Q: What surface does the binder cover on this target, a retropepsin-like domain-containing protein from Riflebacteria bacterium?

Target: MRDELPTIRAAVRGPLGRVKLTRVVVDSGSSMTIMDSGFAASIDLTADRACGDSRIRGPTGPSLGYRIIAPTIGVLGRILADHEIRVHDLTEDMEIDGVIGMDVLGRGKLILDTPEHTVEFHWK

Starting minibinder: NDKEKIKKYLKKMEKILSKKKLTEDDFEKLFEILDQFLKSGSKMGKMIWEAFFEKIIRRLIKQLWENKKVKIQ

A: The binder's second and third helices cover a surface made mostly of strands and loops, including the target's Arg9, Arg13, Gly17 to Leu21 and Gly74 to Ile79. Its tail pairs with the target strand from His117 to Phe121. All structures and outcomes here come from computational predictions, with nothing measured in a lab.

Q: What happens if the binder changes glutamate 24 to arginine, glutamate 28 to glutamine, arginine 58 to serine and isoleucine 61 to leucine?

A: The variant underperforms the starting design in silico, with no reliable placement on the target. Originally, Glu24 forms a salt bridge with the target's Arg9, while Arg58 and Ile61 rest on the target's Gly74 to Ile79 stretch. Charge repulsion is plausible, but no change is isolated.

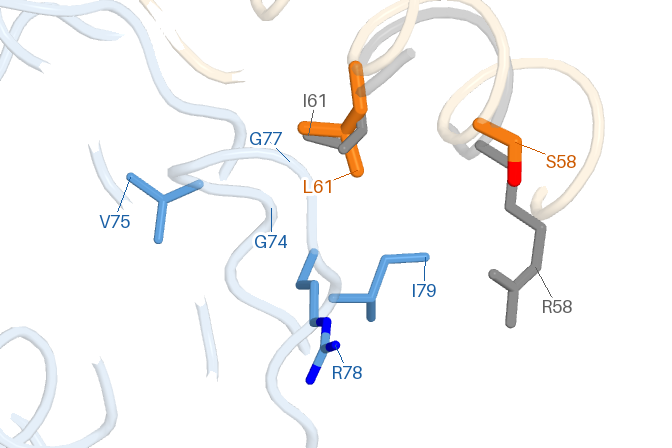
Isoleucine 61 to leucine and arginine 58 to serine near the target's Gly74 to Ile79, with old side chains gray, new ones orange and target residues blue. Throughout, dashed lines are the polar contacts of just the one model drawn; the discussion ignores those that don't recur across predictions.

Q: And lysine 39 to aspartate with leucine 60 to phenylalanine?

A: These are predicted to boost binding, and both carry forward. Lys39 puts a positive charge beside the target's Arg18, whereas Asp39 forms a salt bridge with it. Phe60 keeps leucine's contact with the target's Leu21 and also reaches Arg9, Ala10 and Ala11. Either could explain the gain.

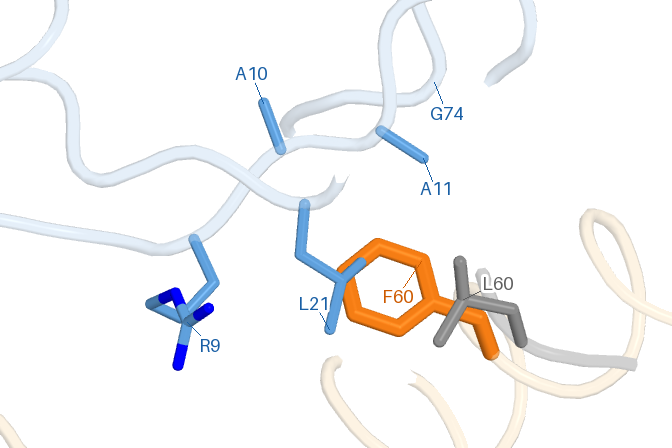
Leucine 60 to phenylalanine beside the target's Arg9, Ala10, Ala11 and Leu21.

Q: What about glutamate 28 to asparagine and leucine 38 to isoleucine?

A: Against the best design so far, they are predicted to be deleterious. In the second helix, neutral Asn28 loses a salt bridge to the target's Arg9, and Ile38 still meets the target's Gly17 but no longer Arg18.

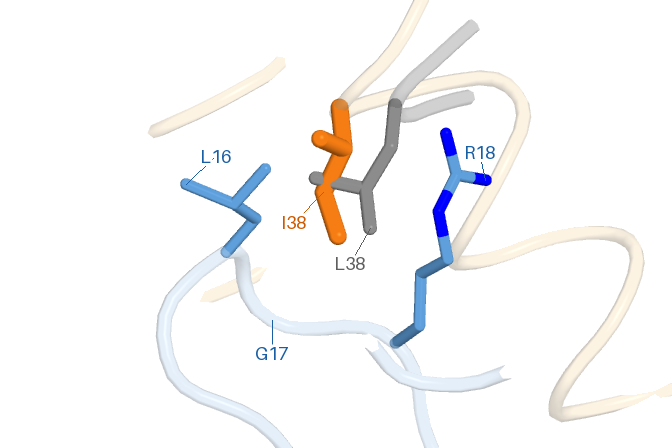
Leucine 38 to isoleucine beside the target's Leu16, Gly17 and Arg18.

Q: Tryptophan 65 to phenylalanine, with lysine 71 to glutamate?

A: The pair is predicted to stabilize the complex and is kept. In the loop after the third helix, Phe65 still covers the target's Leu76, Gly77 and Phe121, but loses contact with Ile8 and a hydrogen bond to Leu76. Glu71 gives up a hydrogen bond to the target's Glu116 backbone. These contacts leave the gain unexplained.

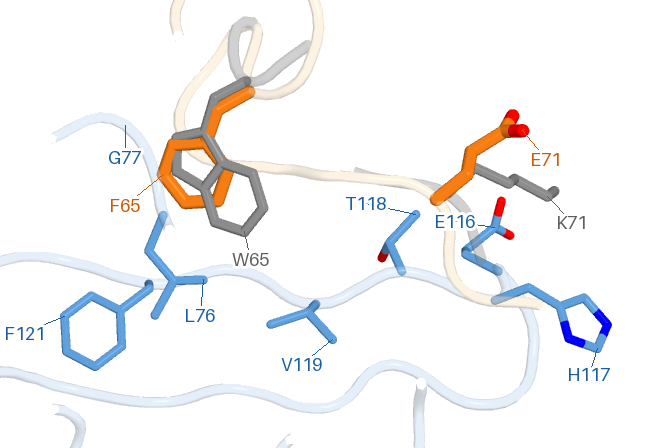
Tryptophan 65 to phenylalanine and lysine 71 to glutamate near the target's Leu76, Gly77 and Glu116 to Phe121.

Q: How do leucine 38 to isoleucine and isoleucine 57 to aspartate fare?

A: They are predicted to diminish binding sharply, leaving the binder's position uncertain. Ile57, in the third helix, lies against the target's Val19 and Ile79. Isoleucine at 38 also appears in a milder setback, so a charge on this hydrophobic patch is the likelier cause.

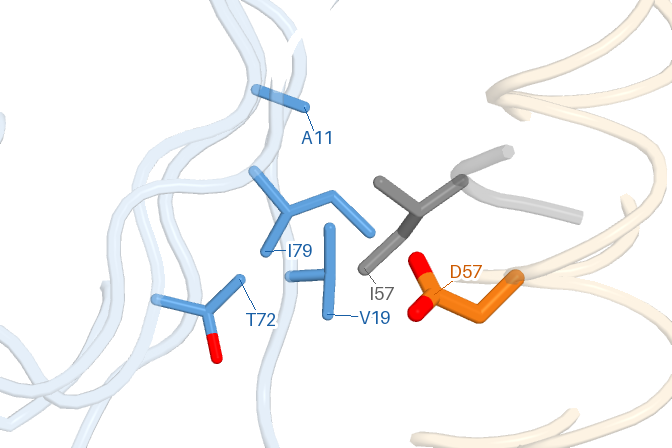
Isoleucine 57 to aspartate among the target's Ala11, Val19, Thr72 and Ile79.

Q: Aspartate 35 to tryptophan and leucine 38 to aspartate?

A: This variant underperforms by a wide margin in silico. Trp35 leans on the target's Gly17 and Arg18, while Asp38 only grazes the loop that leucine covered. Arg18 loses its salt bridges to the binder's positions 35 and 39, and a new one from Glu32 apparently cannot compensate.

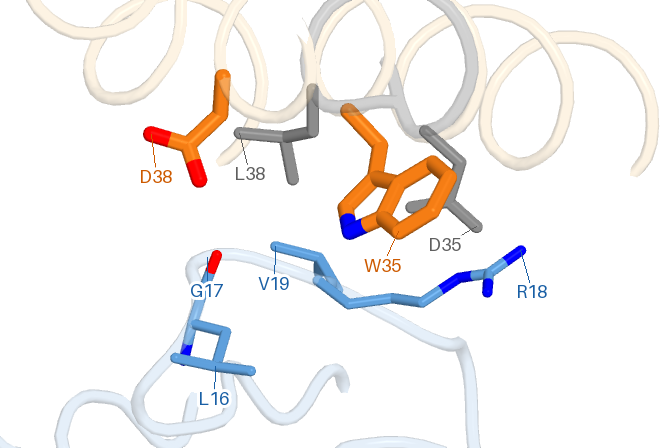
Aspartate 35 to tryptophan and leucine 38 to aspartate along the target's Leu16 to Val19.

Q: What of phenylalanine 65 to aspartate and glutamate 71 to lysine?

A: Together they are predicted to be neutral, and neither is adopted. Asp65 keeps the target's Gly77 but loses Leu76 and Phe121, while position 71 touches the target lightly either way. The ring may be dispensable, or the changes may offset each other.

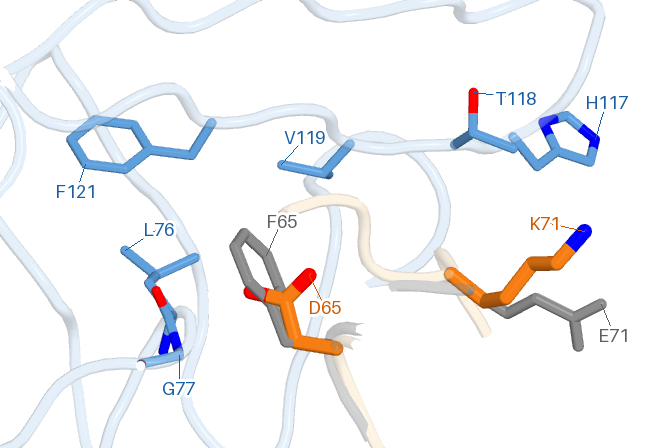
Phenylalanine 65 to aspartate and glutamate 71 to lysine near the target's Leu76, Gly77, His117 and Phe121.

Q: And tryptophan 49 to leucine with phenylalanine 65 to isoleucine?

A: These are predicted to destabilize the complex greatly. Trp49, in the third helix, lies against the target's Arg13 and Gly17 and hydrogen-bonds to the Gly17 backbone. Leucine cannot make that bond and hardly reaches either residue. Ile65 keeps only Gly77, as the tolerated aspartate does, which points toward position 49.

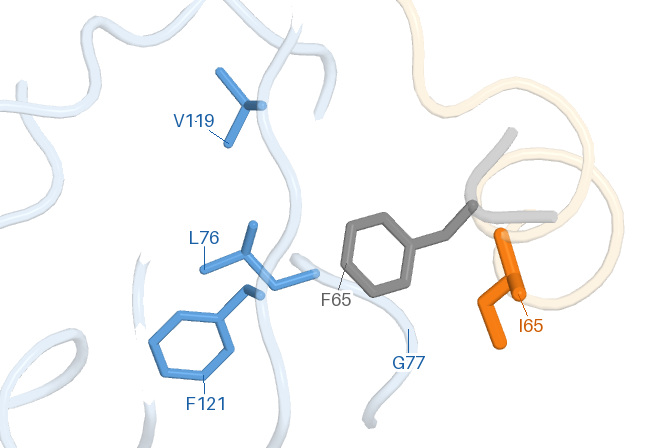
Phenylalanine 65 to isoleucine beside the target's Leu76, Gly77, Val119 and Phe121.

Q: Aspartate 35 to asparagine and phenylalanine 60 to tyrosine?

A: The combination is predicted to diminish binding. Asn35 trades the salt bridge with the target's Arg18 for a hydrogen bond to the Val19 backbone. Tyr60 keeps the target's Ala11 and Leu21 but loses Arg9 and Ala10, perhaps because its hydroxyl fits poorly there.

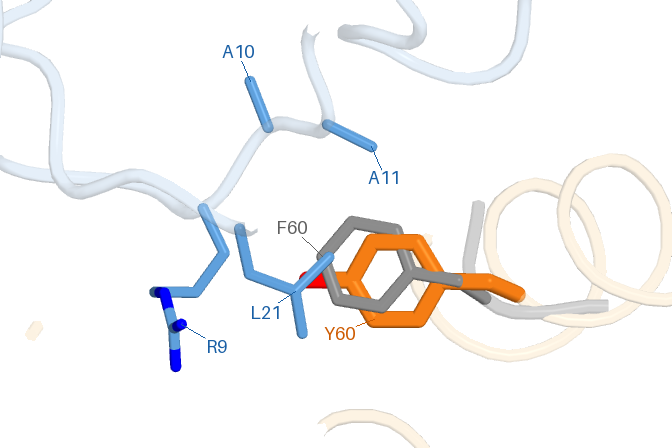
Phenylalanine 60 to tyrosine beside the target's Arg9, Ala10, Ala11 and Leu21.

Q: How about glutamate 28 to aspartate and leucine 38 to phenylalanine?

A: They are predicted to be strongly deleterious. Asp28 keeps the salt bridge to the target's Arg9 but loses Leu21. Phe38 adds contact with the target's Leu16, yet the binder's Trp49 loses its bond to Gly17, and its Ile57 leaves Val19 and Ile79. The larger ring may displace the third helix.

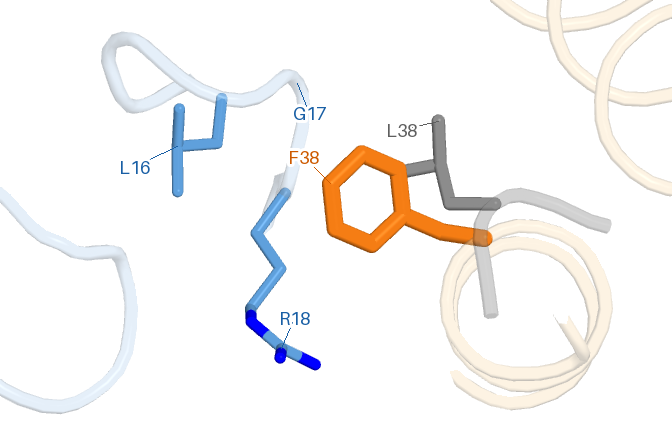
Leucine 38 to phenylalanine beside the target's Leu16, Gly17 and Arg18.

Q: What if leucine 38 to phenylalanine comes with phenylalanine 53 to tryptophan, glutamate 54 to glycine and phenylalanine 65 to methionine?

A: In silico, that variant underperforms heavily. Trp53 still meets the target's Arg13, Gly54 drops a faint contact with Ile79 and may weaken its helix, and Met65 loses the target's Phe121. With Phe38 present, the binder's Trp49 again loses its hydrogen bond, which suggests crowding without proving it.

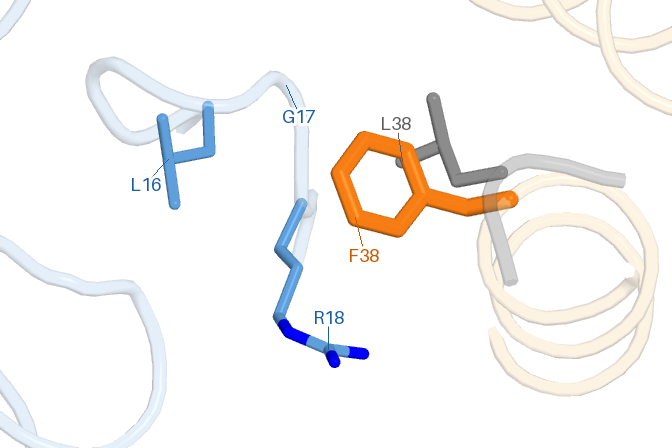
Leucine 38 to phenylalanine in this variant, with the target's Leu16 to Arg18.

Q: Aspartate 35 to asparagine, now with isoleucine 61 to valine?

A: This pairing is predicted to be beneficial and becomes the best design so far. Asn35 again bonds to the target's Val19 backbone. Val61 keeps the target's Gly74, Gly77 and Arg78 and adds Ile79, so a smaller side chain may seat the helix better. Since Asn35 appears in both a gain and a loss, its partner change seems to matter.

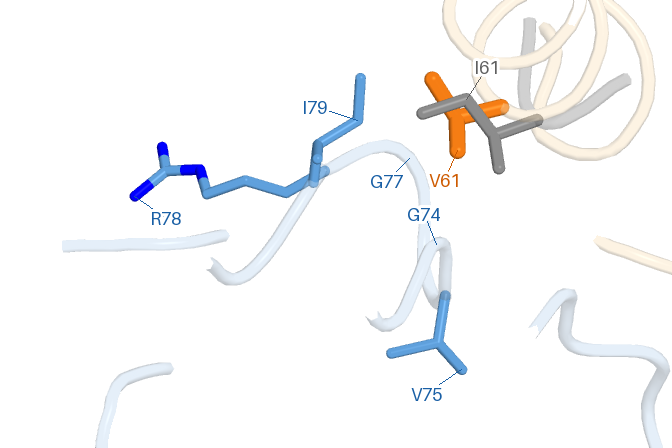
Isoleucine 61 to valine beside the target's Gly74, Gly77, Arg78 and Ile79.

Q: Phenylalanine 31 to methionine and phenylalanine 60 to tryptophan?

A: The complex is predicted to be destabilized. Met31, in the second helix, keeps the target's Val19 and Leu21 but loses Ala11. Trp60 retains phenylalanine's contacts and adds a hydrogen bond to the target's Gly74 backbone. The lost ring at 31 or the extra bulk at 60 may outweigh that bond.

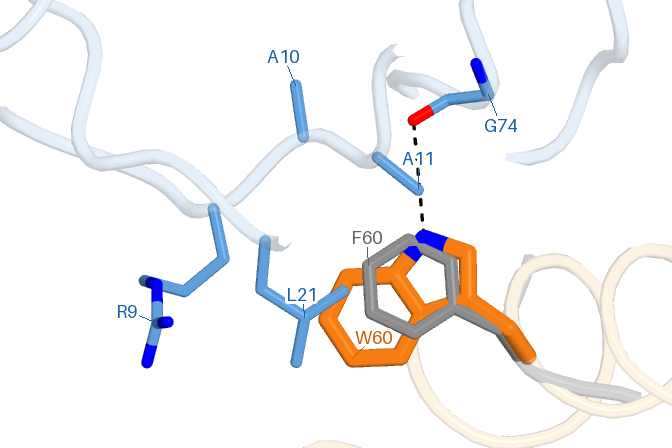
Phenylalanine 60 to tryptophan near the target's Arg9 to Ala11, Leu21 and Gly74.

Q: What about valine 61 to glutamate, leucine 64 to phenylalanine, isoleucine 72 to leucine and glutamine 73 to tyrosine?

A: Binding is predicted to diminish steeply. Glu61 hydrogen-bonds to the target's backbone at Val75 and Gly77, but burying its charge is probably costly. Phe64 loses the target's Arg9, and Leu72 loses Thr118, Val119 and the backbone bond to His117. Tyr73 settles against the target's Thr7 and Arg23, apparently without making up the difference.

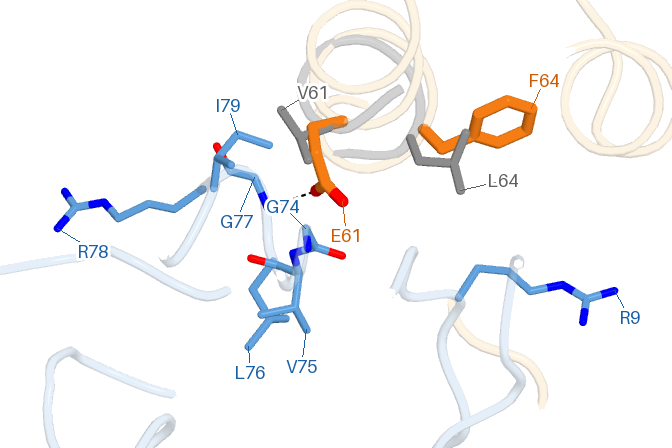
Valine 61 to glutamate and leucine 64 to phenylalanine near the target's Arg9 and Gly74 to Ile79.

Q: And valine 70 to threonine, glutamate 71 to lysine, isoleucine 72 to alanine and glutamine 73 to serine?

A: This variant outperforms the best design so far in silico, and all its changes are kept. Thr70 preserves valine's contact with the target's Ile8 and backbone bond to Val119, while Lys71 bonds to the Glu116 backbone. Ala72 sheds side-chain contacts but keeps the target's Pro6 and the bond to His117, and Ser73 adds a backbone bond to Thr7. Backbone pairing may matter more than bulk here.

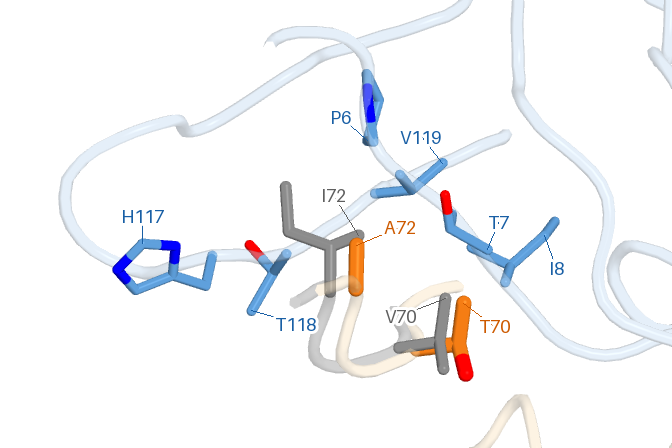
Isoleucine 72 to alanine and valine 70 to threonine between the target's Pro6 to Ile8 and His117 to Val119.

Q: Glutamate 24 to alanine with lysine 46 to arginine?

A: The effect is predicted to be neutral, so neither is retained. Ala24 loses the salt bridge to the target's Arg9, and Arg46, in the third helix, merely brushes the target's Leu16. That bridge seems dispensable in this design.

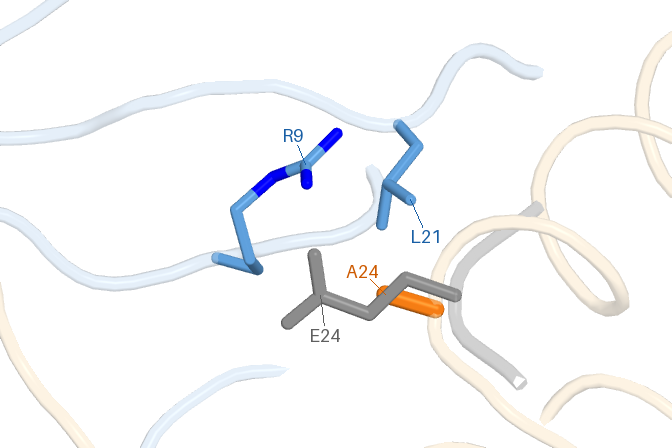
Glutamate 24 to alanine beside the target's Arg9 and Leu21.

Q: Which design is best overall?

A: The one with Asn35, Asp39, Phe60, Val61, Phe65, Thr70, Ala72 and Ser73. It far outperforms the start in silico, and its interface is predicted with confidence.

Final design: NDKEKIKKYLKKMEKILSKKKLTEDDFEKLFEILNQFLDSGSKMGKMIWEAFFEKIIRRFVKQLFENKKTKAS

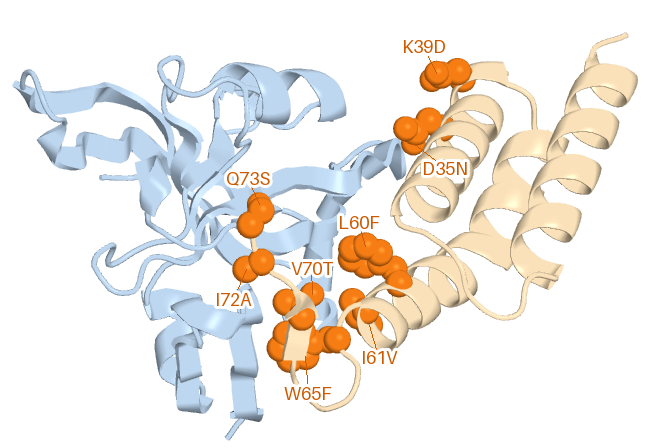
The final complex, with the target pale blue, the binder pale orange and side chains that differ from the start as orange spheres.

Q: What does this target want from a binder?

A: With changes always made in groups, these lessons are inferences. The predictions favor a hydrophobic center, with the binder's Phe31, Ile57 and Phe60 covering the target's Ala11, Val19, Leu21 and Ile79, and a compact Val61 over Gly74 and Gly77. The binder's Leu38 and Trp49 suit the target's Gly17, while Asp39 complements Arg18 and Asn35 bonds to the Val19 backbone. In the tail, they favor backbone pairing with the target's Thr7, His117, Val119 and Phe121, and small side chains suffice at binder positions 70, 72 and 73.

They disfavor charges at binder positions 57 and 61, replacing Leu38 or Trp49, and enlarging Phe60. Positions 24 and 65 appear more tolerant.